# Shaping a minibinder against a bacterial alpha-glucosidase

The target was a bacterial protein listed as an alpha-glucosidase, and the sequence used may represent just one domain. Its binding site spanned several strands and their adjoining loops, where hydrophobic side chains lay among many acidic ones.

Target sequence: MKLNVNNSPLLKRISMAIAEHEGPGCTLHVSVSGEPVWEKSSNGEEVYVRWLCWSIENGDSELVPPQFEVVSPEITLECLKYDLPHVFSEVSVVVDNDIEV

The binder was a helical miniprotein of 94 residues.

Starting sequence: NPTDERVKKDLGVFSAQMLGFAAEAAEAIKEKDKRRAYRNLVMLKYLNRVVKRMYEKALKNPEVSEETRKAIKDFLDYIEPIIDKLVAAYRKLN

The two are predicted to dock like this:
Amino acid sequence: MKLNVNNSPLLKRISMAIAEHEGPGCTLHVSVSGEPVWEKSSNGEEVYVRWLCWSIENGDSELVPPQFEVVSPEITLECLKYDLPHVFSEVSVVVDNDIEV
Amino acid sequence: NPTDERVKKDLGVFSAQMLGFAAEAAEAIKEKDKRRAYRNLVMLKYLNRVVKRMYEKALKNPEVSEETRKAIKDFLDYIEPIIDKLVAAYRKLN
């Protein structure tokens, strides 16, 4: 497992969002794009990334509307399925199928 | 009723975002800008899943009106063929 709340700004943001909504009863939805891609950073550098999409809902409404992030290409569907429920054990975690384009 | 109004509001926000991503993807494809097309299509397809989930929940929740259920379904029927066409066009770019 390479995912750790203390080592990932993204996981910290998700953890804070879960805490704001009192965790239990929430569902965290996460998905990644099926392939990594080249993108340009804000300073023009070429970076090889994977798109990650996440949201939080409570059955009736989206508590955290869809968020779109870039992550390391090694953050795959399988990585998330294996690791993420252990990182966020206090909520329901749904890792959706890859987003295939 | 507050649940119905919340679902209507969410549909308004998500549909506007999806139309924006679709327009950006279409423009990117016309310009052969694969990177911009790809990221907009990822966002569009993810929001499509969000709205589909909203619809499935709305079907099970008696507090959601038939008008609201129809609005979600009508939007999905409208947008999904557009998504399919955009993805097909993107894939032809190489």

All structures and binding effects described here were predicted by computation, and none was measured in an experiment. Each candidate was made from the working design, meaning the best design found up to that point.

## The central helix and its neighbors

The first candidate combined V50A and Y90M. Binder Val50, on helix 2, rested against target Pro66, and binder Tyr90, on helix 3, against target Val101. Relative to the working design, the pair was predicted to be detrimental to binding. Met90 still reached target Val101, but Ala50 had no lasting partner. The shorter side chain may have left a gap over the proline, although neither substitution was tested alone.

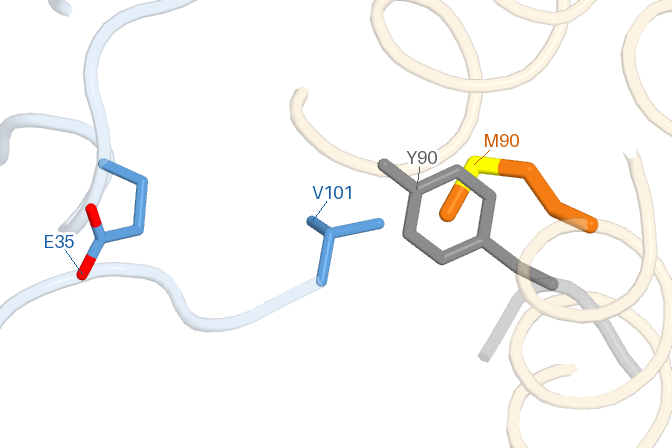
Y90M is shown near target Glu35 and Val101, with the old side chain in gray, the new one in orange and target residues in blue. Throughout, dashed lines are the polar contacts of just the one model drawn; the description keeps to bonds found in a majority of the models.

R53L and K57L replaced two basic residues on helix 2. Binder Arg53 lay against target His29 and formed a salt bridge with Glu62, while binder Lys57 paired with target Glu57 and touched Gly59. The variant was expected to lose a great deal of affinity. No reliable bound arrangement emerged, plausibly because leucines could not complement this acidic patch.

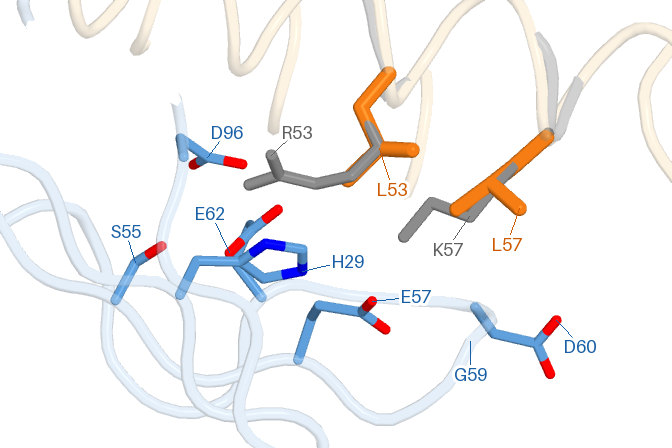
R53L and K57L are overlaid on the earlier design's pose, near target His29, Glu57, Gly59 and Glu62.

Next came R39W with Y46L. Binder Arg39 paired with target Glu39 and leaned on Trp51. Binder Tyr46 sat among target Ser31, Cys53, Trp54, Pro66, Phe68 and Ile99, with a hydrogen bond to Ser55. With both substitutions applied, modelled contact with the target weakened sharply. The binder could not be placed with confidence, and the lost charge, the lost tyrosine ring or both may have been responsible.

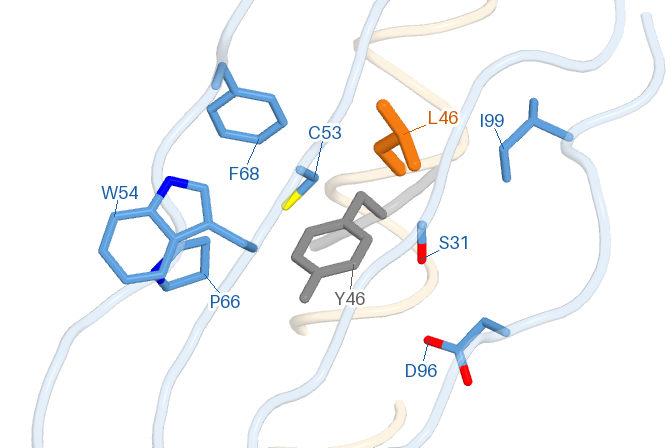
Y46L is shown among target Ser31, Cys53, Pro66, Phe68 and Ile99.

L41V and R49T faced the target's C-terminal loop. Binder Leu41 touched target Val101, while binder Arg49 lay on target Ile99 and hydrogen-bonded to Ser31 and the backbone of Asn97 and Asp98. The prediction was a regression from the working design. Val41 kept its contact, but Thr49 made no stable one, suggesting that threonine was too short to reach the loop. A contribution from L41V could not be excluded.

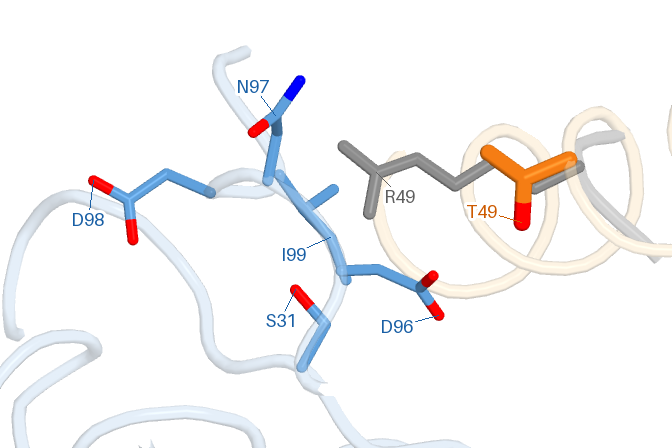
R49T is shown with target Ser31 and the stretch from Asp96 to Ile99.

F14G and R39F altered binder Phe14, which lay on helix 1 against target Glu62 and Pro66, and binder Arg39, the partner of target Glu39 and Trp51. Computed affinity declined. Gly14 no longer engaged the target, and Phe39 stayed on the tryptophan without a salt bridge. Either loss could have mattered, as could glycine's tendency to destabilize helices.

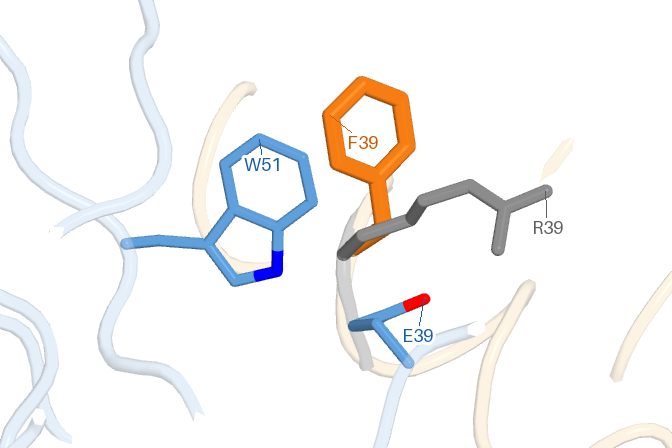
R39F is shown beside target Glu39 and Trp51.

R49E alone reversed the charge of the binder arginine that reached target Ser31, Asn97, Asp98 and Ile99. It was predicted to harm binding. Glu49 found no steady partner. Arginine's reach and hydrogen-bond donors probably suited this site, whereas glutamate lacked those donors and brought negative charge toward an acidic loop.

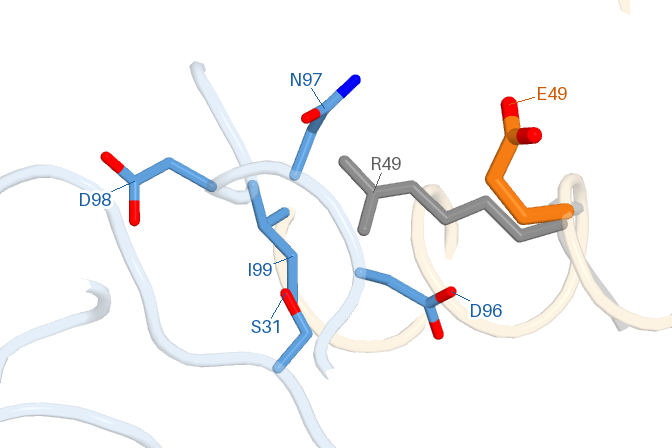
R49E is shown near target Ser31, Asp96, Asn97, Asp98 and Ile99.

R53Y was then paired with R91A. Binder Arg53 contacted target His29 and Glu62, and binder Arg91, on helix 3, hydrogen-bonded to the backbone of target Val101. This variant was expected to suffer a large loss of affinity. It gave no dependable model of the complex. Removing two positive charges opposite an acidic surface was a possible cause, but this candidate could not separate their effects.

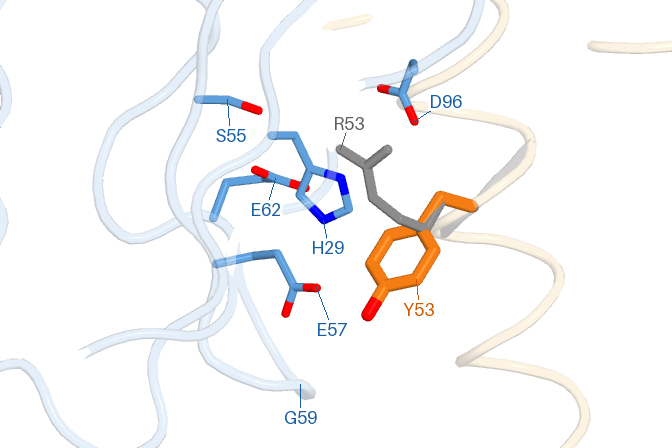
R53Y is superimposed on the earlier design's pose, near target His29, Glu57, Glu62 and Asp96.

Y46N put a small polar residue in place of the binder ring lodged among target Cys53, Trp54, Pro66, Phe68 and Ile99. With it applied, predicted binding weakened. Asn46 hydrogen-bonded to target Ser31 and still touched Cys53, Phe68 and Ile99, but no longer reached Trp54, Ser55 or Pro66. The new bond apparently could not make up for the ring's broad surface.

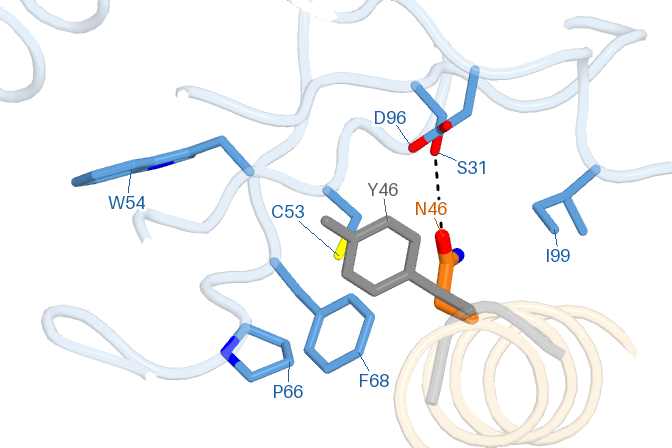
Y46N is shown among target Ser31, Cys53, Trp54, Phe68 and Ile99.

Y38R replaced a helix 2 tyrosine that lay against target Ser33, Glu35, Val37, Trp51 and Val101. The computed result was a large step back from the working design. Arg38 retained the tyrosine's hydrogen bond to the backbone of target Glu35 and touched both valines, but lost Ser33 and Trp51. Even on an acidic target, positive charge seemed a poor substitute for a well-seated ring.

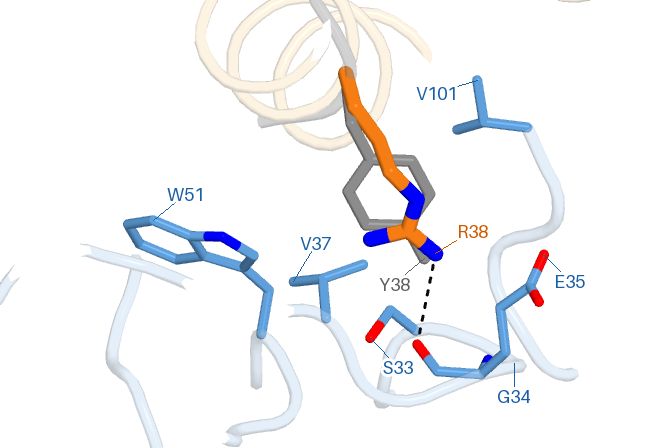
Y38R is shown with target Ser33, Glu35, Val37, Trp51 and Val101.

## Helix 1 and the acidic rim

D10Y changed a helix 1 aspartate that only grazed target Ser61 and Glu62. Predicted affinity improved, and this candidate became the working design. Tyr10 settled against both residues and hydrogen-bonded to the backbone of Glu62. The benefit probably came from added packing and the removal of a negative charge beside a glutamate. Binder Arg6 and Arg53 also gained hydrogen bonds, to target Ser61 and His29 respectively. Arg53 gave up its salt bridge to target Glu62, so that particular pairing appeared dispensable.

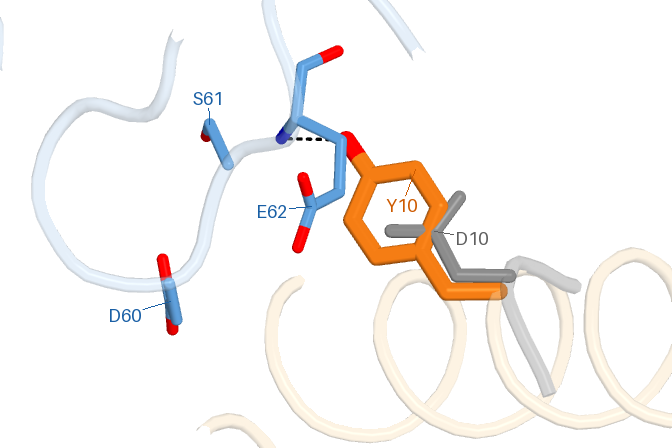
D10Y is shown beside target Asp60, Ser61 and Glu62.

F14I exchanged the binder ring over target Glu62 and Pro66 for a branched side chain. It was predicted to be roughly neutral for binding and was not kept. Ile14 retained only the proline contact, and binder Tyr10 lost its hydrogen bond to the target backbone. Hydrophobic cover for the proline may have been enough here.

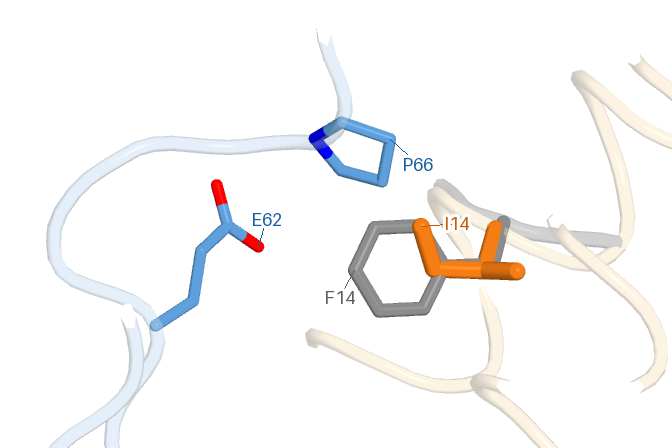
F14I is shown next to target Glu62 and Pro66.

R39Y and K57R lay toward opposite ends of helix 2. Binder Arg39 contacted target Glu39 and Trp51, while binder Lys57 engaged target Glu57 and the backbone of Gly59. The variant was expected to lose affinity. Arg57 kept the lysine's interactions and added salt bridges to target Asp60 and Glu62, while Tyr39 held only the tryptophan. Losing the bridge to target Glu39 may have outweighed those gains, though binder Phe21 and Arg53 also lost contacts.

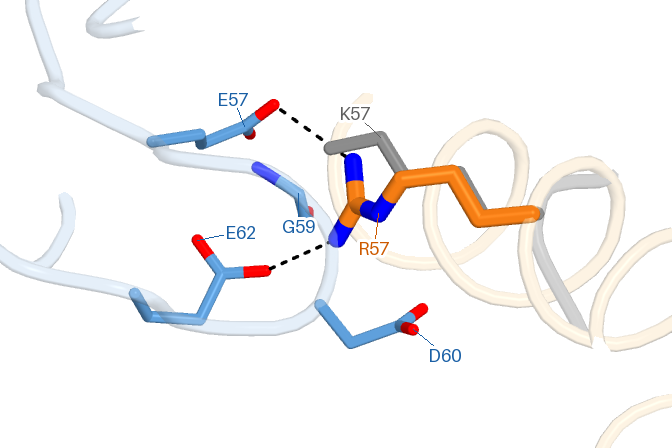
K57R is shown near target Glu57, Gly59, Asp60 and Glu62.

## The hydrophobic center

V42I and Y46F sat a helical turn apart. Binder Val42 touched only target Ile99, and binder Tyr46 lay against target Cys53, Phe68 and their neighbors while hydrogen-bonding to Ser55. With the pair applied, modelled binding strengthened, and both joined D10Y in the working design.

Ile42 reached target Ser33, Trp51 and Val101 as well as Ile99. Phe46 gave up target Trp54, Ser55 and Pro66 but gained Val32, Trp51 and Leu52. The larger isoleucine may have filled spare room while the ring, freed of its hydroxyl, settled differently. Neither substitution could be credited alone.

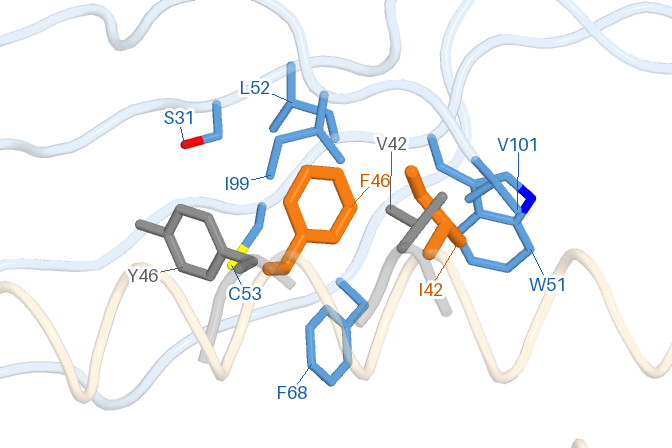
Y46F and V42I are shown among target Trp51, Leu52, Cys53, Phe68, Ile99 and Val101.

F46L replaced that new binder ring, which touched target Ser31, Val32, Trp51, Leu52, Cys53, Phe68 and Ile99. The prediction was a severe regression from the working design. Leu46 lost target Ser31, Val32 and Leu52 while keeping the rest. Together with Y46N, this suggested that the pocket needed the size and flat shape of an aromatic ring, and that hydrophobicity alone was insufficient.

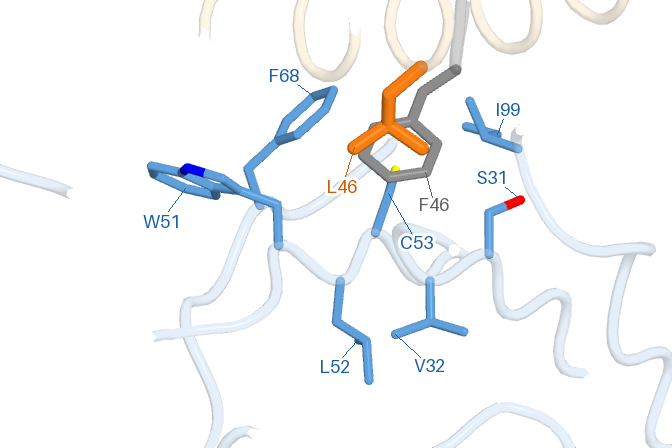
F46L is shown with target Ser31, Val32, Trp51, Leu52 and Phe68.

## The target's C-terminal loop and the flanks of the site

Y38F came with K45E. Binder Tyr38 now rested on target Val37, Trp51 and Val101, while binder Lys45 lay along target Ile99 and hydrogen-bonded to the backbone of Glu100. Computed affinity fell steeply. No trustworthy bound structure was obtained. Repulsion between Glu45 and the acidic loop was a reasonable explanation, but loss of the tyrosine hydroxyl could also have contributed.

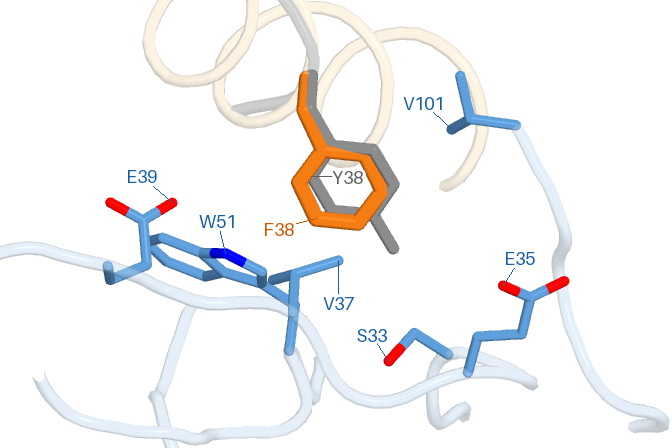
Y38F is placed on the earlier design's pose, near target Glu35, Val37, Trp51 and Val101.

F14Y and K45R changed binder Phe14, over target Glu62 and Pro66, and binder Lys45, beside target Ile99 and Glu100. The pair was predicted to be about neutral for binding and was not carried forward. Tyr14 stayed on the proline and hydrogen-bonded to target Glu62, while Arg45 reproduced the lysine's contacts. Each replacement probably preserved the chemistry that mattered.

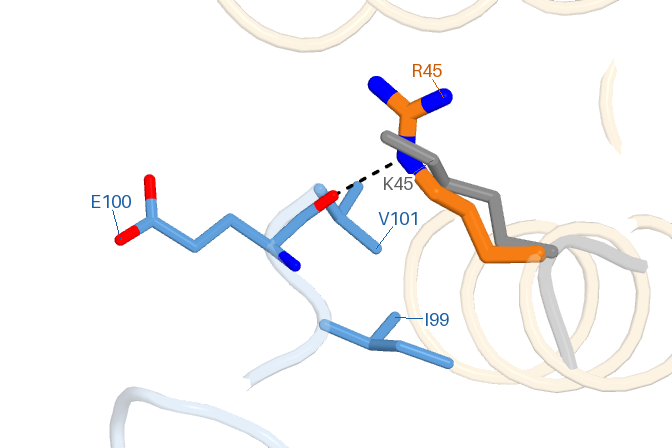
K45R is shown alongside target Ile99, Glu100 and Val101.

R53Y was next made on its own. In this working design, binder Arg53 lay against target His29 and formed salt bridges with Glu57 and Asp96. The variant was expected to lose much of its affinity. Tyr53 touched target Thr27, His29 and Val94 but could form neither bridge. Positive charge therefore seemed more valuable here than extra packing, consistent with the earlier replacements of this arginine.

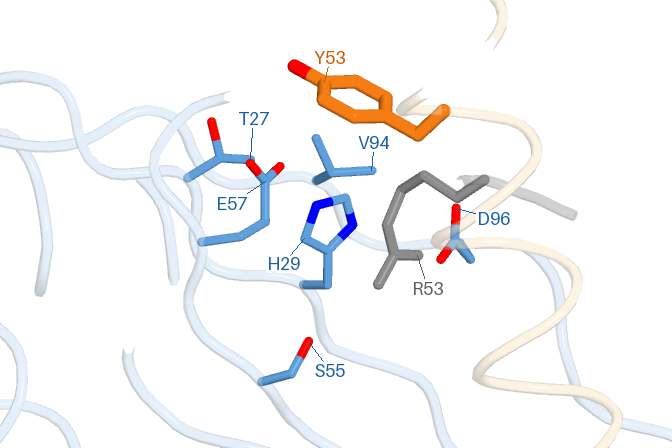
R53Y is shown among target Thr27, His29, Glu57, Val94 and Asp96.

V50T introduced a hydroxyl where binder Val50 met target Pro66. Predicted binding persisted almost unchanged, and the working design kept its valine. Thr50, similar in shape, still rested on the proline. Since alanine had lost that contact, size may have mattered more here than strict hydrophobicity.

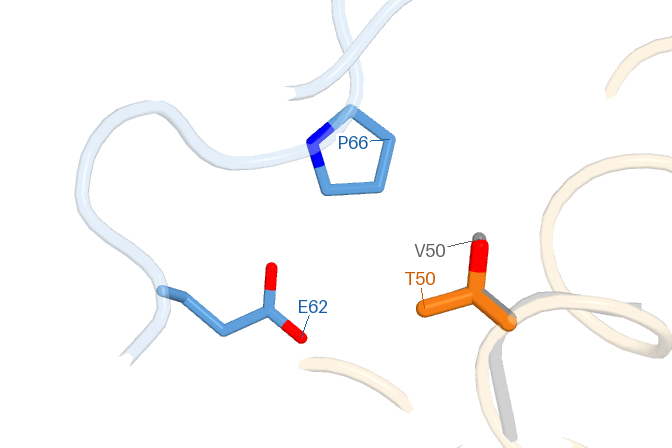
V50T is shown near target Glu62 and Pro66.

## The whole interface

The best design overall carried D10Y, V42I and Y46F. It was predicted to bind far better than the starting design, and its interface was modelled with confidence.

Final sequence: NPTDERVKKYLGVFSAQMLGFAAEAAEAIKEKDKRRAYRNLIMLKFLNRVVKRMYEKALKNPEVSEETRKAIKDFLDYIEPIIDKLVAAYRKLN

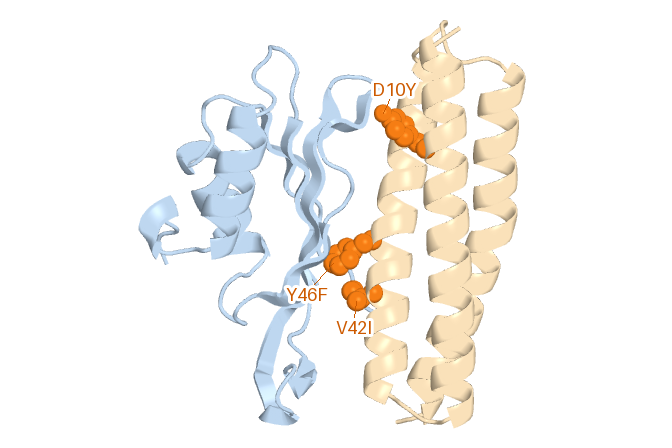
The final complex is shown with the target in pale blue, the binder in pale orange and the side chains changed by D10Y, V42I and Y46F as orange spheres.

The predictions favored a binder whose second helix laid hydrophobic side chains over target Trp51, Phe68, Ile99 and Val101. That center called for an aromatic ring at binder position 46, best as phenylalanine paired with Ile42, and for Tyr38 nearby. On helix 1, tyrosine was preferred to aspartate at position 10. Binder positions 14 and 50 were more tolerant, accepting replacements that still reached target Pro66.

Around that center, the predictions favored long, basic side chains. The clearest cases were binder Arg49, which donated hydrogen bonds, and Arg53, which paired with target acids. Support for binder Arg39 and for lysine or arginine at position 45 came only from paired substitutions. The changes to avoid were removing the rings at binder positions 38 and 46, giving up those arginines, and placing acidic side chains opposite the target's acidic rim.